Nanobody variants against an archaeal VapC ribonuclease

The target is an archaeal VapC, a ribonuclease of the PIN-domain family. The site is a largely helical surface, where a hydrophobic patch is bordered by polar and charged side chains.

Target sequence: MAELLDTSVVIELFKGNQKVLVQLSEDAEYALPSIVLFELLCGNLKPRQRLALEKMPVLDFDRTSAEIAGEIFRDLMSKGLRPPTKDLLIASTAIAHNATLYTCDADFERFKEYGLRVKVLER

Starting nanobody: EVQLVESGGGLVQPGRSLTLSCAASGFSVSDSSMGWYRQAPGKQRELVAAIKDRGTNYADSVKGRFTISRDNAKNSIYLQMNSLRPEDTALYYCAAHEIDEIEFYWGQGTQVTVSS

Co-folded model of the target and the binder:
Amino acid sequence: MAELLDTSVVIELFKGNQKVLVQLSEDAEYALPSIVLFELLCGNLKPRQRLALEKMPVLDFDRTSAEIAGEIFRDLMSKGLRPPTKDLLIASTAIAHNATLYTCDADFERFKEYGLRVKVLER
Amino acid sequence: EVQLVESGGGLVQPGRSLTLSCAASGFSVSDSSMGWYRQAPGKQRELVAAIKDRGTNYADSVKGRFTISRDNAKNSIYLQMNSLRPEDTALYYCAAHEIDEIEFYWGQGTQVTVSS
């Protein structure tokens, strides 16, 4: 099954951060949520970085992702816990595709109660 | 296609030395960030030593005992392991990961066992 990389992990891999590298499985197939690809493409990418992104499989924020995101948004808003939109879309993509999200941002743990499987990496 | 092949592992007594080799094909070791990693039974994989254009980095547990080196002519990296201890027992892996890349590569591993 595909494992999803959050923007924070991709950035650390671009930097060659071996502490992050050791925490990734050699046997996993990695992909990017389409929202993460968007976020990375908004930056000033070196040509090599752009080529690296072009090789990556992408899991889309599809209709199922949107339905899940909407449900989570309404539930969190009812509790006064407005989520950052980007994080919600990324987490919902992972849930919809039954994929594990790898991230350096522990804030994603808030989505575990909605079915997110997340691995928070030390950088 | 990228391949990394480790060799040089074995059974040795405490206090002795071993040299591990990692032969690379499909890319140039001179242009790469490469390293040695190890995994003991029941433990997480850990960095042992890394080599880049601008220097080397070592785990605290091996500083002063292990030395990583590169031979560009043979497209290989090495790990000289001196003053070996039983806690150095592990499966040792060579890995390559380029700056500005997402993909990374691992070898098959070579076993080092330090025992009386």

Numbering is sequential along each chain and follows no antibody scheme. At the start, the binder's CDR3 covers target Leu13, Phe14 and Leu21 and reaches the basic Lys46, Arg48 and Lys55, while its framework meets target Gln18, Val22 and Glu26. All structures and outcomes here are predictions from a structural model, plausible but untested by experiment. Each variant is built on and compared with the current lead, the best design up to that point.

1. A50H+I102F replaces Ala50 in CDR2, which grazes target Gln18, and Ile102 in CDR3, which sits against target Val10, Phe14, Ala52 and Met56. The calculation strongly disfavors the pair, and the starting design remains the current lead. The variant cannot be placed reliably. Both side chains grow, so crowding is plausible, but either could be responsible.

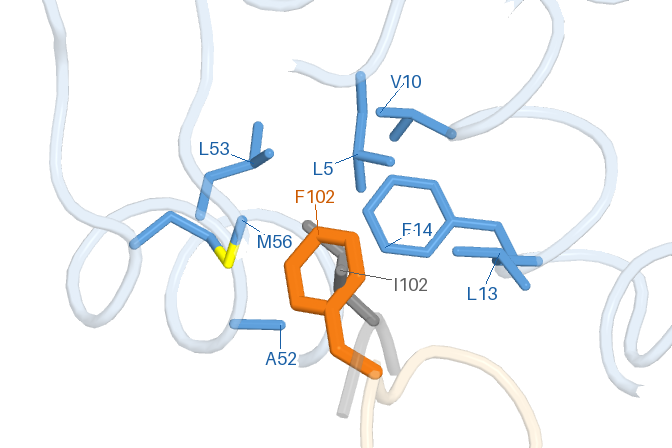
I102F beside target Val10, Phe14 and Met56, with the old side chain gray, the new one orange and target residues blue. These views use one predicted model apiece and draw its polar contacts as dashes; some don't hold up in repeat predictions, and the text doesn't count them.

2. N57D+H97V changes Asn57 in CDR2, which has no lasting contact, and His97 in CDR3, which touches target Leu13 and Leu21 and hydrogen-bonds to the Leu13 backbone. This variant is predicted to bind better and becomes the current lead. Asp57 brushes target Lys19, Val97 rests on target Gly16, and binder Ser33 gains hydrogen bonds to target Gly16 and Gln18. The smaller valine may let CDR1 approach, although neither replacement is tested alone.

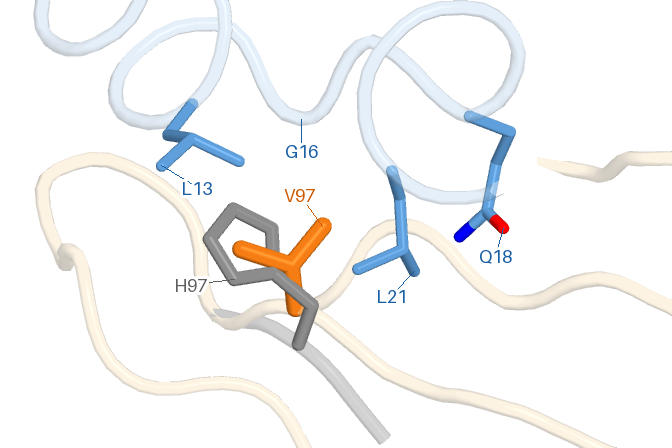
H97V with target Leu13, Gly16, Gln18 and Leu21.

3. M34Y+I102V alters Met34 in CDR1, at the edge of target Gln18, and shortens Ile102 on the hydrophobic patch. By the model, it is less likely to bind. Tyr34 stays peripheral, while Val102 keeps target Phe14 and Met56 but loses Val10 and Ala52. Poorer filling of the patch is a reasonable explanation, though the tyrosine may contribute.

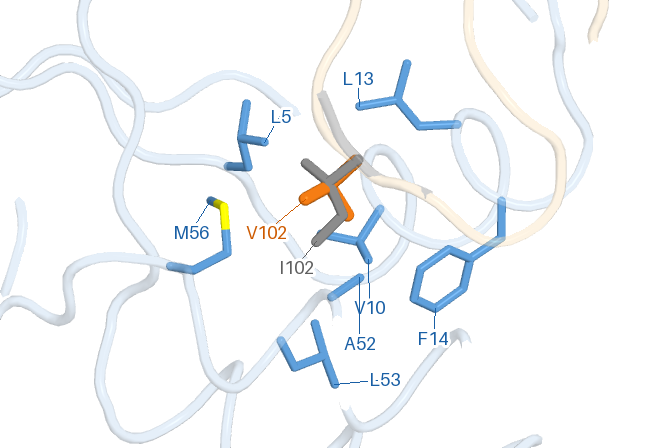
I102V with target Val10, Phe14, Ala52 and Met56.

4. I99G+F104L replaces two CDR3 residues: Ile99, which skims target Phe14, Lys15, Gly16 and Arg48, and Phe104, which lies against target Leu21, Leu24 and Tyr30. Predicted binding is far worse, and no dependable complex emerges. Glycine may loosen the loop, and leucine may cover less surface than the aromatic ring.

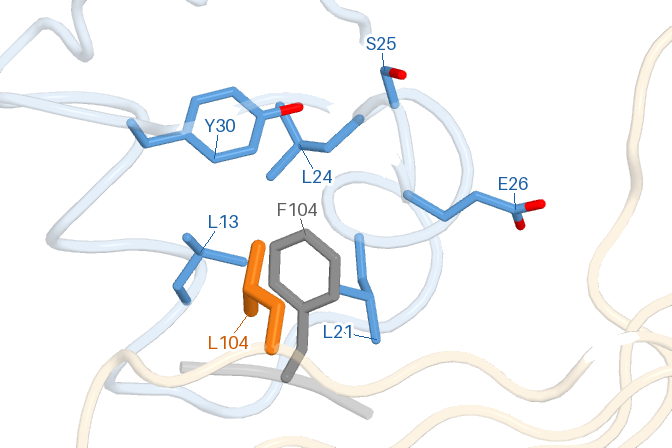
F104L with target Leu21, Leu24 and Tyr30.

5. E103R reverses the charge of a CDR3 residue that makes no persistent contact with the target. It is strongly favored by the calculation and joins N57D+H97V in the current lead. Arg103 lies near target Lys55, a like charge, so its own contact does not explain the gain. Elsewhere, binder Val97 picks up target Leu13 and Leu21, and binder Phe104 also reaches Leu13. Perhaps arginine eases repulsion within this acidic loop and lets it seat better.

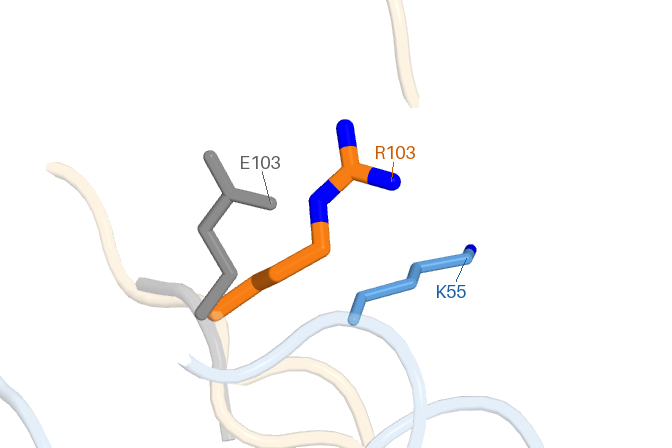
E103R with target Lys55.

6. I102K puts lysine where isoleucine now touches target Val10, Phe14 and Met56. The model finds this variant much less likely to bind and gives it no trustworthy placement. The single replacement points squarely at position 102, where burying a charge among nonpolar side chains is probably costly.

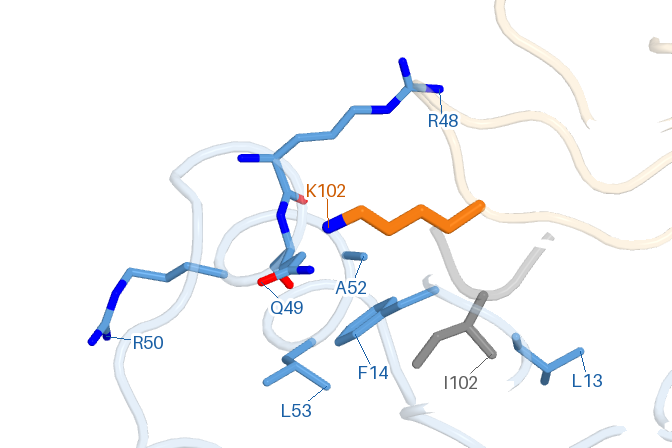
I102K, laid onto the earlier design's pose, with target Leu13, Phe14, Arg48 and Ala52.

7. A95T changes an alanine at the base of CDR3, in glancing contact with target Gln18 and Leu21. Predicted binding is essentially unchanged, and the replacement is not kept. Thr95 hydrogen-bonds to target Gln18, but binder Tyr37 gives up its bonds to that residue and bonds to target Glu26. The exchanges appear to cancel.

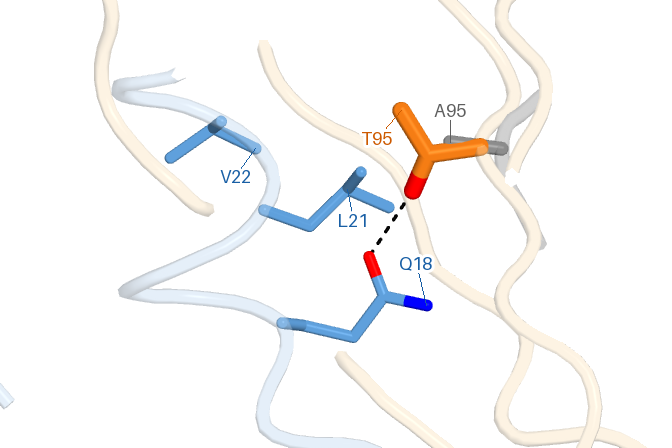
A95T with target Gln18, Leu21 and Val22.

8. I99S+E101V replaces Ile99, whose backbone now hydrogen-bonds to target Arg48, and Glu101, which leans on that arginine and forms a salt bridge with target Lys55. The pair is heavily disfavored by the calculation, leaving the binder's position uncertain. Losing an acid beside basic residues is a plausible cause, but the serine's share cannot be separated.

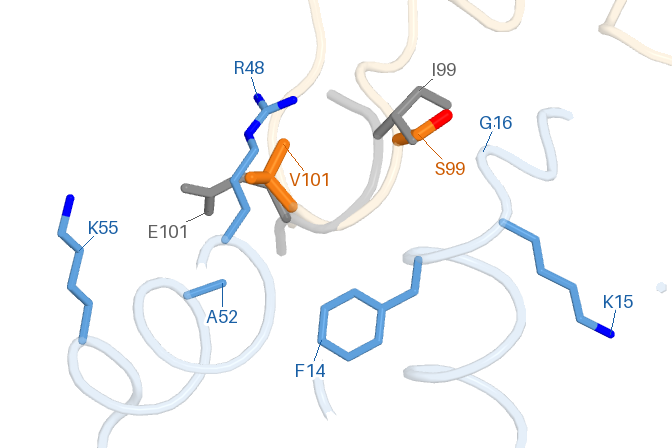
I99S+E101V with target Phe14, Arg48 and Lys55.

9. I99F+I102M exchanges both CDR3 isoleucines, one bonded through its backbone to target Arg48, the other seated on target Val10, Phe14 and Met56. The variant is predicted to bind much worse. Met102 keeps the same partners, whereas Phe99 lies against target Lys15 and Gly16 without the Arg48 bond. Binder Lys52 also loses its hydrogen bond to the target Lys15 backbone. The ring may disturb this polar edge, though methionine's flexibility could cost something too.

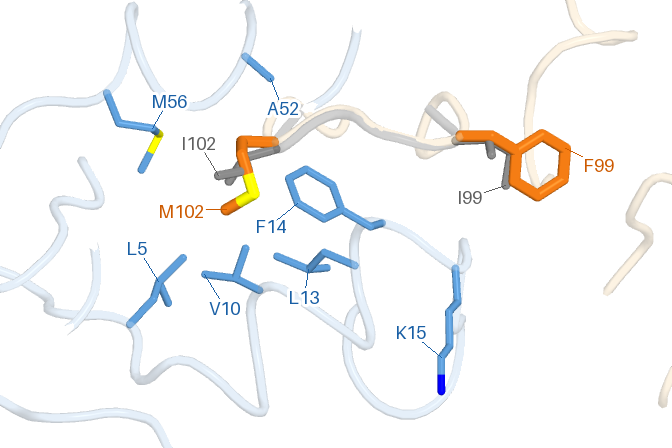
I99F+I102M with target Val10, Phe14, Lys15 and Met56.

10. D100L+F104L introduces two leucines into CDR3. Asp100 makes a salt bridge with target Lys46, touches Arg48, hydrogen-bonds to Gln49 and pairs backbone to backbone with Phe14, while binder Phe104 covers target Leu13, Leu21, Leu24 and Tyr30. By the model, binding becomes far less likely. The binder shifts, leaving Leu100 against target Arg48, Leu51 and Ala52, and Leu104 against target Leu21 alone. Binder Ser33 loses its hydrogen bonds as well. Both polar anchoring and hydrophobic coverage seem to suffer.

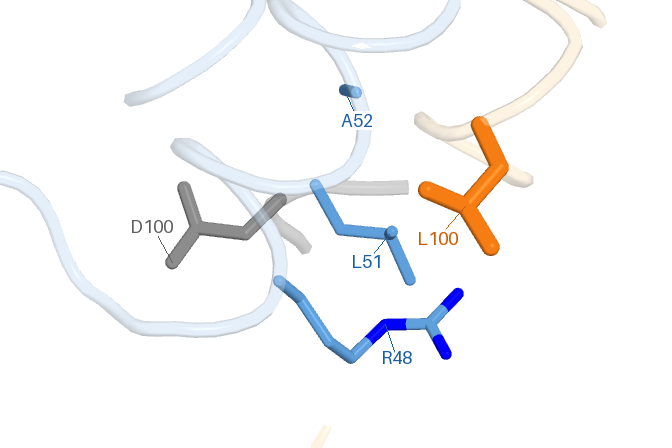
D100L with target Arg48, Leu51 and Ala52, the old binder laid onto the new pose.

11. D100L alone replaces the aspartate that engages target Phe14, Lys46, Arg48 and Gln49. It is strongly disfavored by the calculation, even with binder Phe104 intact. Leu100 finds target Phe14, Arg48 and Ala52 but makes none of the polar bonds. The binder again moves, and its Ser33 loses bonds to target Gly16 and Gln18. This suggests that Asp100 helps set the orientation of the whole nanobody.

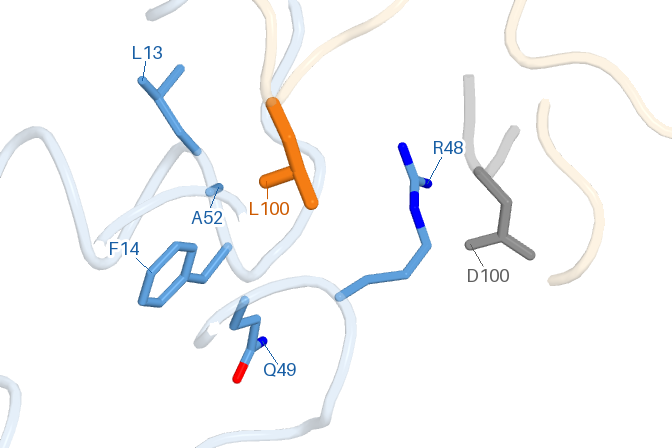
D100L with target Phe14, Arg48, Gln49 and Ala52, the old binder laid onto the new pose.

12. D100S+R103G swaps the aspartate bonded to target Phe14, Lys46 and Gln49 for serine, and the arginine near target Lys55 for glycine. The prediction is for much worse binding, with no well-defined complex. Serine cannot make the salt bridge, and glycine probably forfeits the benefit of arginine, so both may contribute.

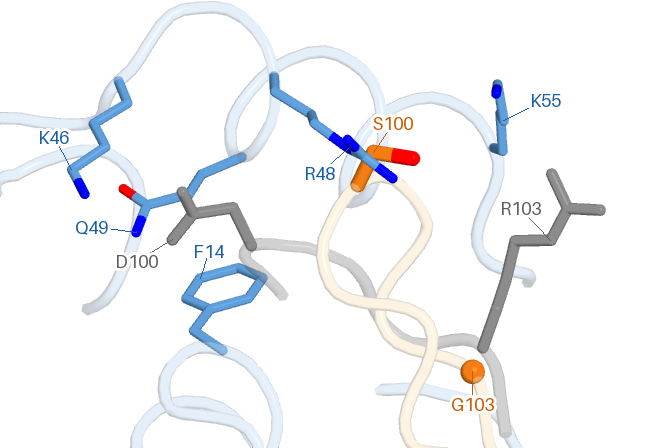
D100S+R103G, laid onto the earlier design's pose, with target Lys46, Gln49 and Lys55.

13. G35V adds a side chain at a CDR1 position that only just reaches target Gln18. The calculation disfavors it. Val35 presses against that glutamine, while binder Ser33 and Tyr37 lose hydrogen bonds to it. The added bulk seems to disrupt a polar network, and new bonds from binder Arg45 to the target backbone do not compensate.

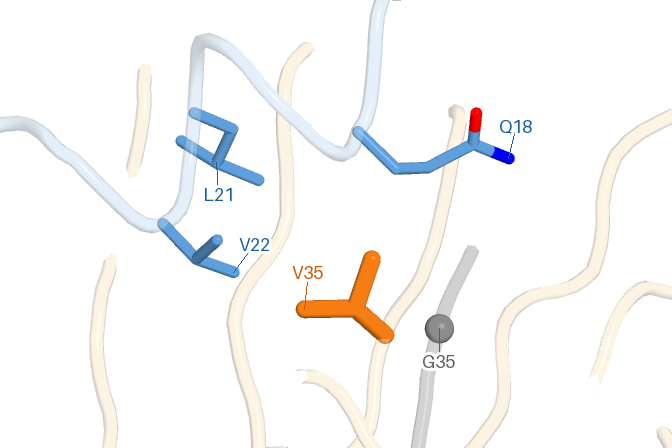
G35V with target Gln18, Leu21 and Val22.

14. D100A+E101R replaces the two acids that pair with target Lys46 and Lys55, respectively. This variant is far less likely to bind, by the model, which settles on no clear arrangement. Removing both carboxylates and presenting a positive charge to a basic surface is the likely reason.

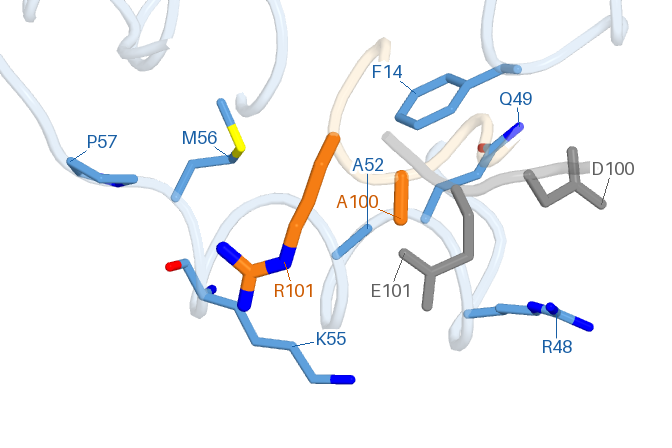
D100A+E101R, laid onto the earlier design's pose, with target Arg48, Gln49 and Lys55.

15. D31Y+G35R changes two CDR1 residues in light contact with the target, Asp31 with Arg48 and Gly35 with Gln18. Predicted binding falls sharply, and the new contacts cannot be assigned. Crowding by Arg35 would agree with the valine result, although losing the acid near target Arg48 may also matter.

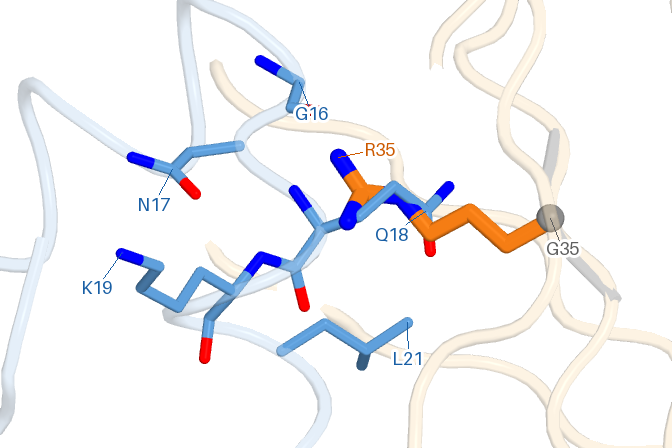
G35R, laid onto the earlier design's pose, with target Gly16, Gln18 and Leu21.

16. I102L substitutes an isomer for the isoleucine on target Val10, Phe14 and Met56. It is predicted to bind worse. Leu102 keeps those partners and adds target Leu13, but binder Asp100 loses its packing against target Lys46, as does binder Trp106 against target Val22. Moving the branch point may nudge the loop, which suggests that shape matters here as well as hydrophobicity.

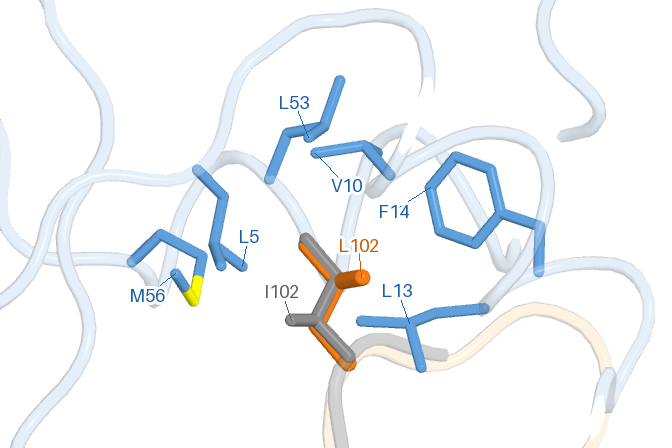
I102L with target Val10, Leu13, Phe14 and Met56.

The best design overall is variant 5, carrying N57D+H97V+E103R. It is predicted to bind far better than the starting nanobody, and its interface is modelled with confidence.

Final sequence: EVQLVESGGGLVQPGRSLTLSCAASGFSVSDSSMGWYRQAPGKQRELVAAIKDRGTDYADSVKGRFTISRDNAKNSIYLQMNSLRPEDTALYYCAAVEIDEIRFYWGQGTQVTVSS

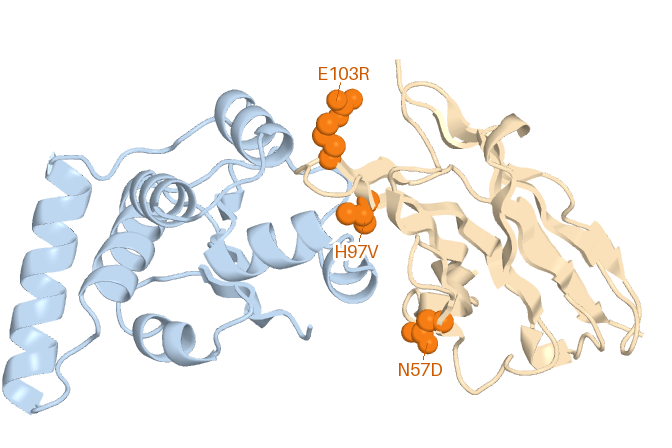
The whole final complex, with the target pale blue, the binder pale orange and the side chains of N57D+H97V+E103R as orange spheres.

Against this target, the predictions favor a CDR3 that fits the hydrophobic patch and offers acids to its basic border. Binder position 102 does best with isoleucine against target Val10, Phe14 and Met56. Phenylalanine at 104 appears to suit target Leu13, Leu21, Leu24 and Tyr30, though it is never replaced alone. Binder Asp100 is the best-supported polar anchor, engaging target Lys46 and Gln49, while binder Glu98 and Glu101 pair with target Arg48 and Lys55. The model also prefers arginine to glutamate at 103, and Val97 together with Asp57. Glycine at 35 seems to leave room for binder Ser33 and Tyr37 to hold target Gln18. The predictions argue against bulk at 35, a charge or altered shape at 102, and loss of the acids at 100 and probably 101, even when the replacement makes new contacts of its own.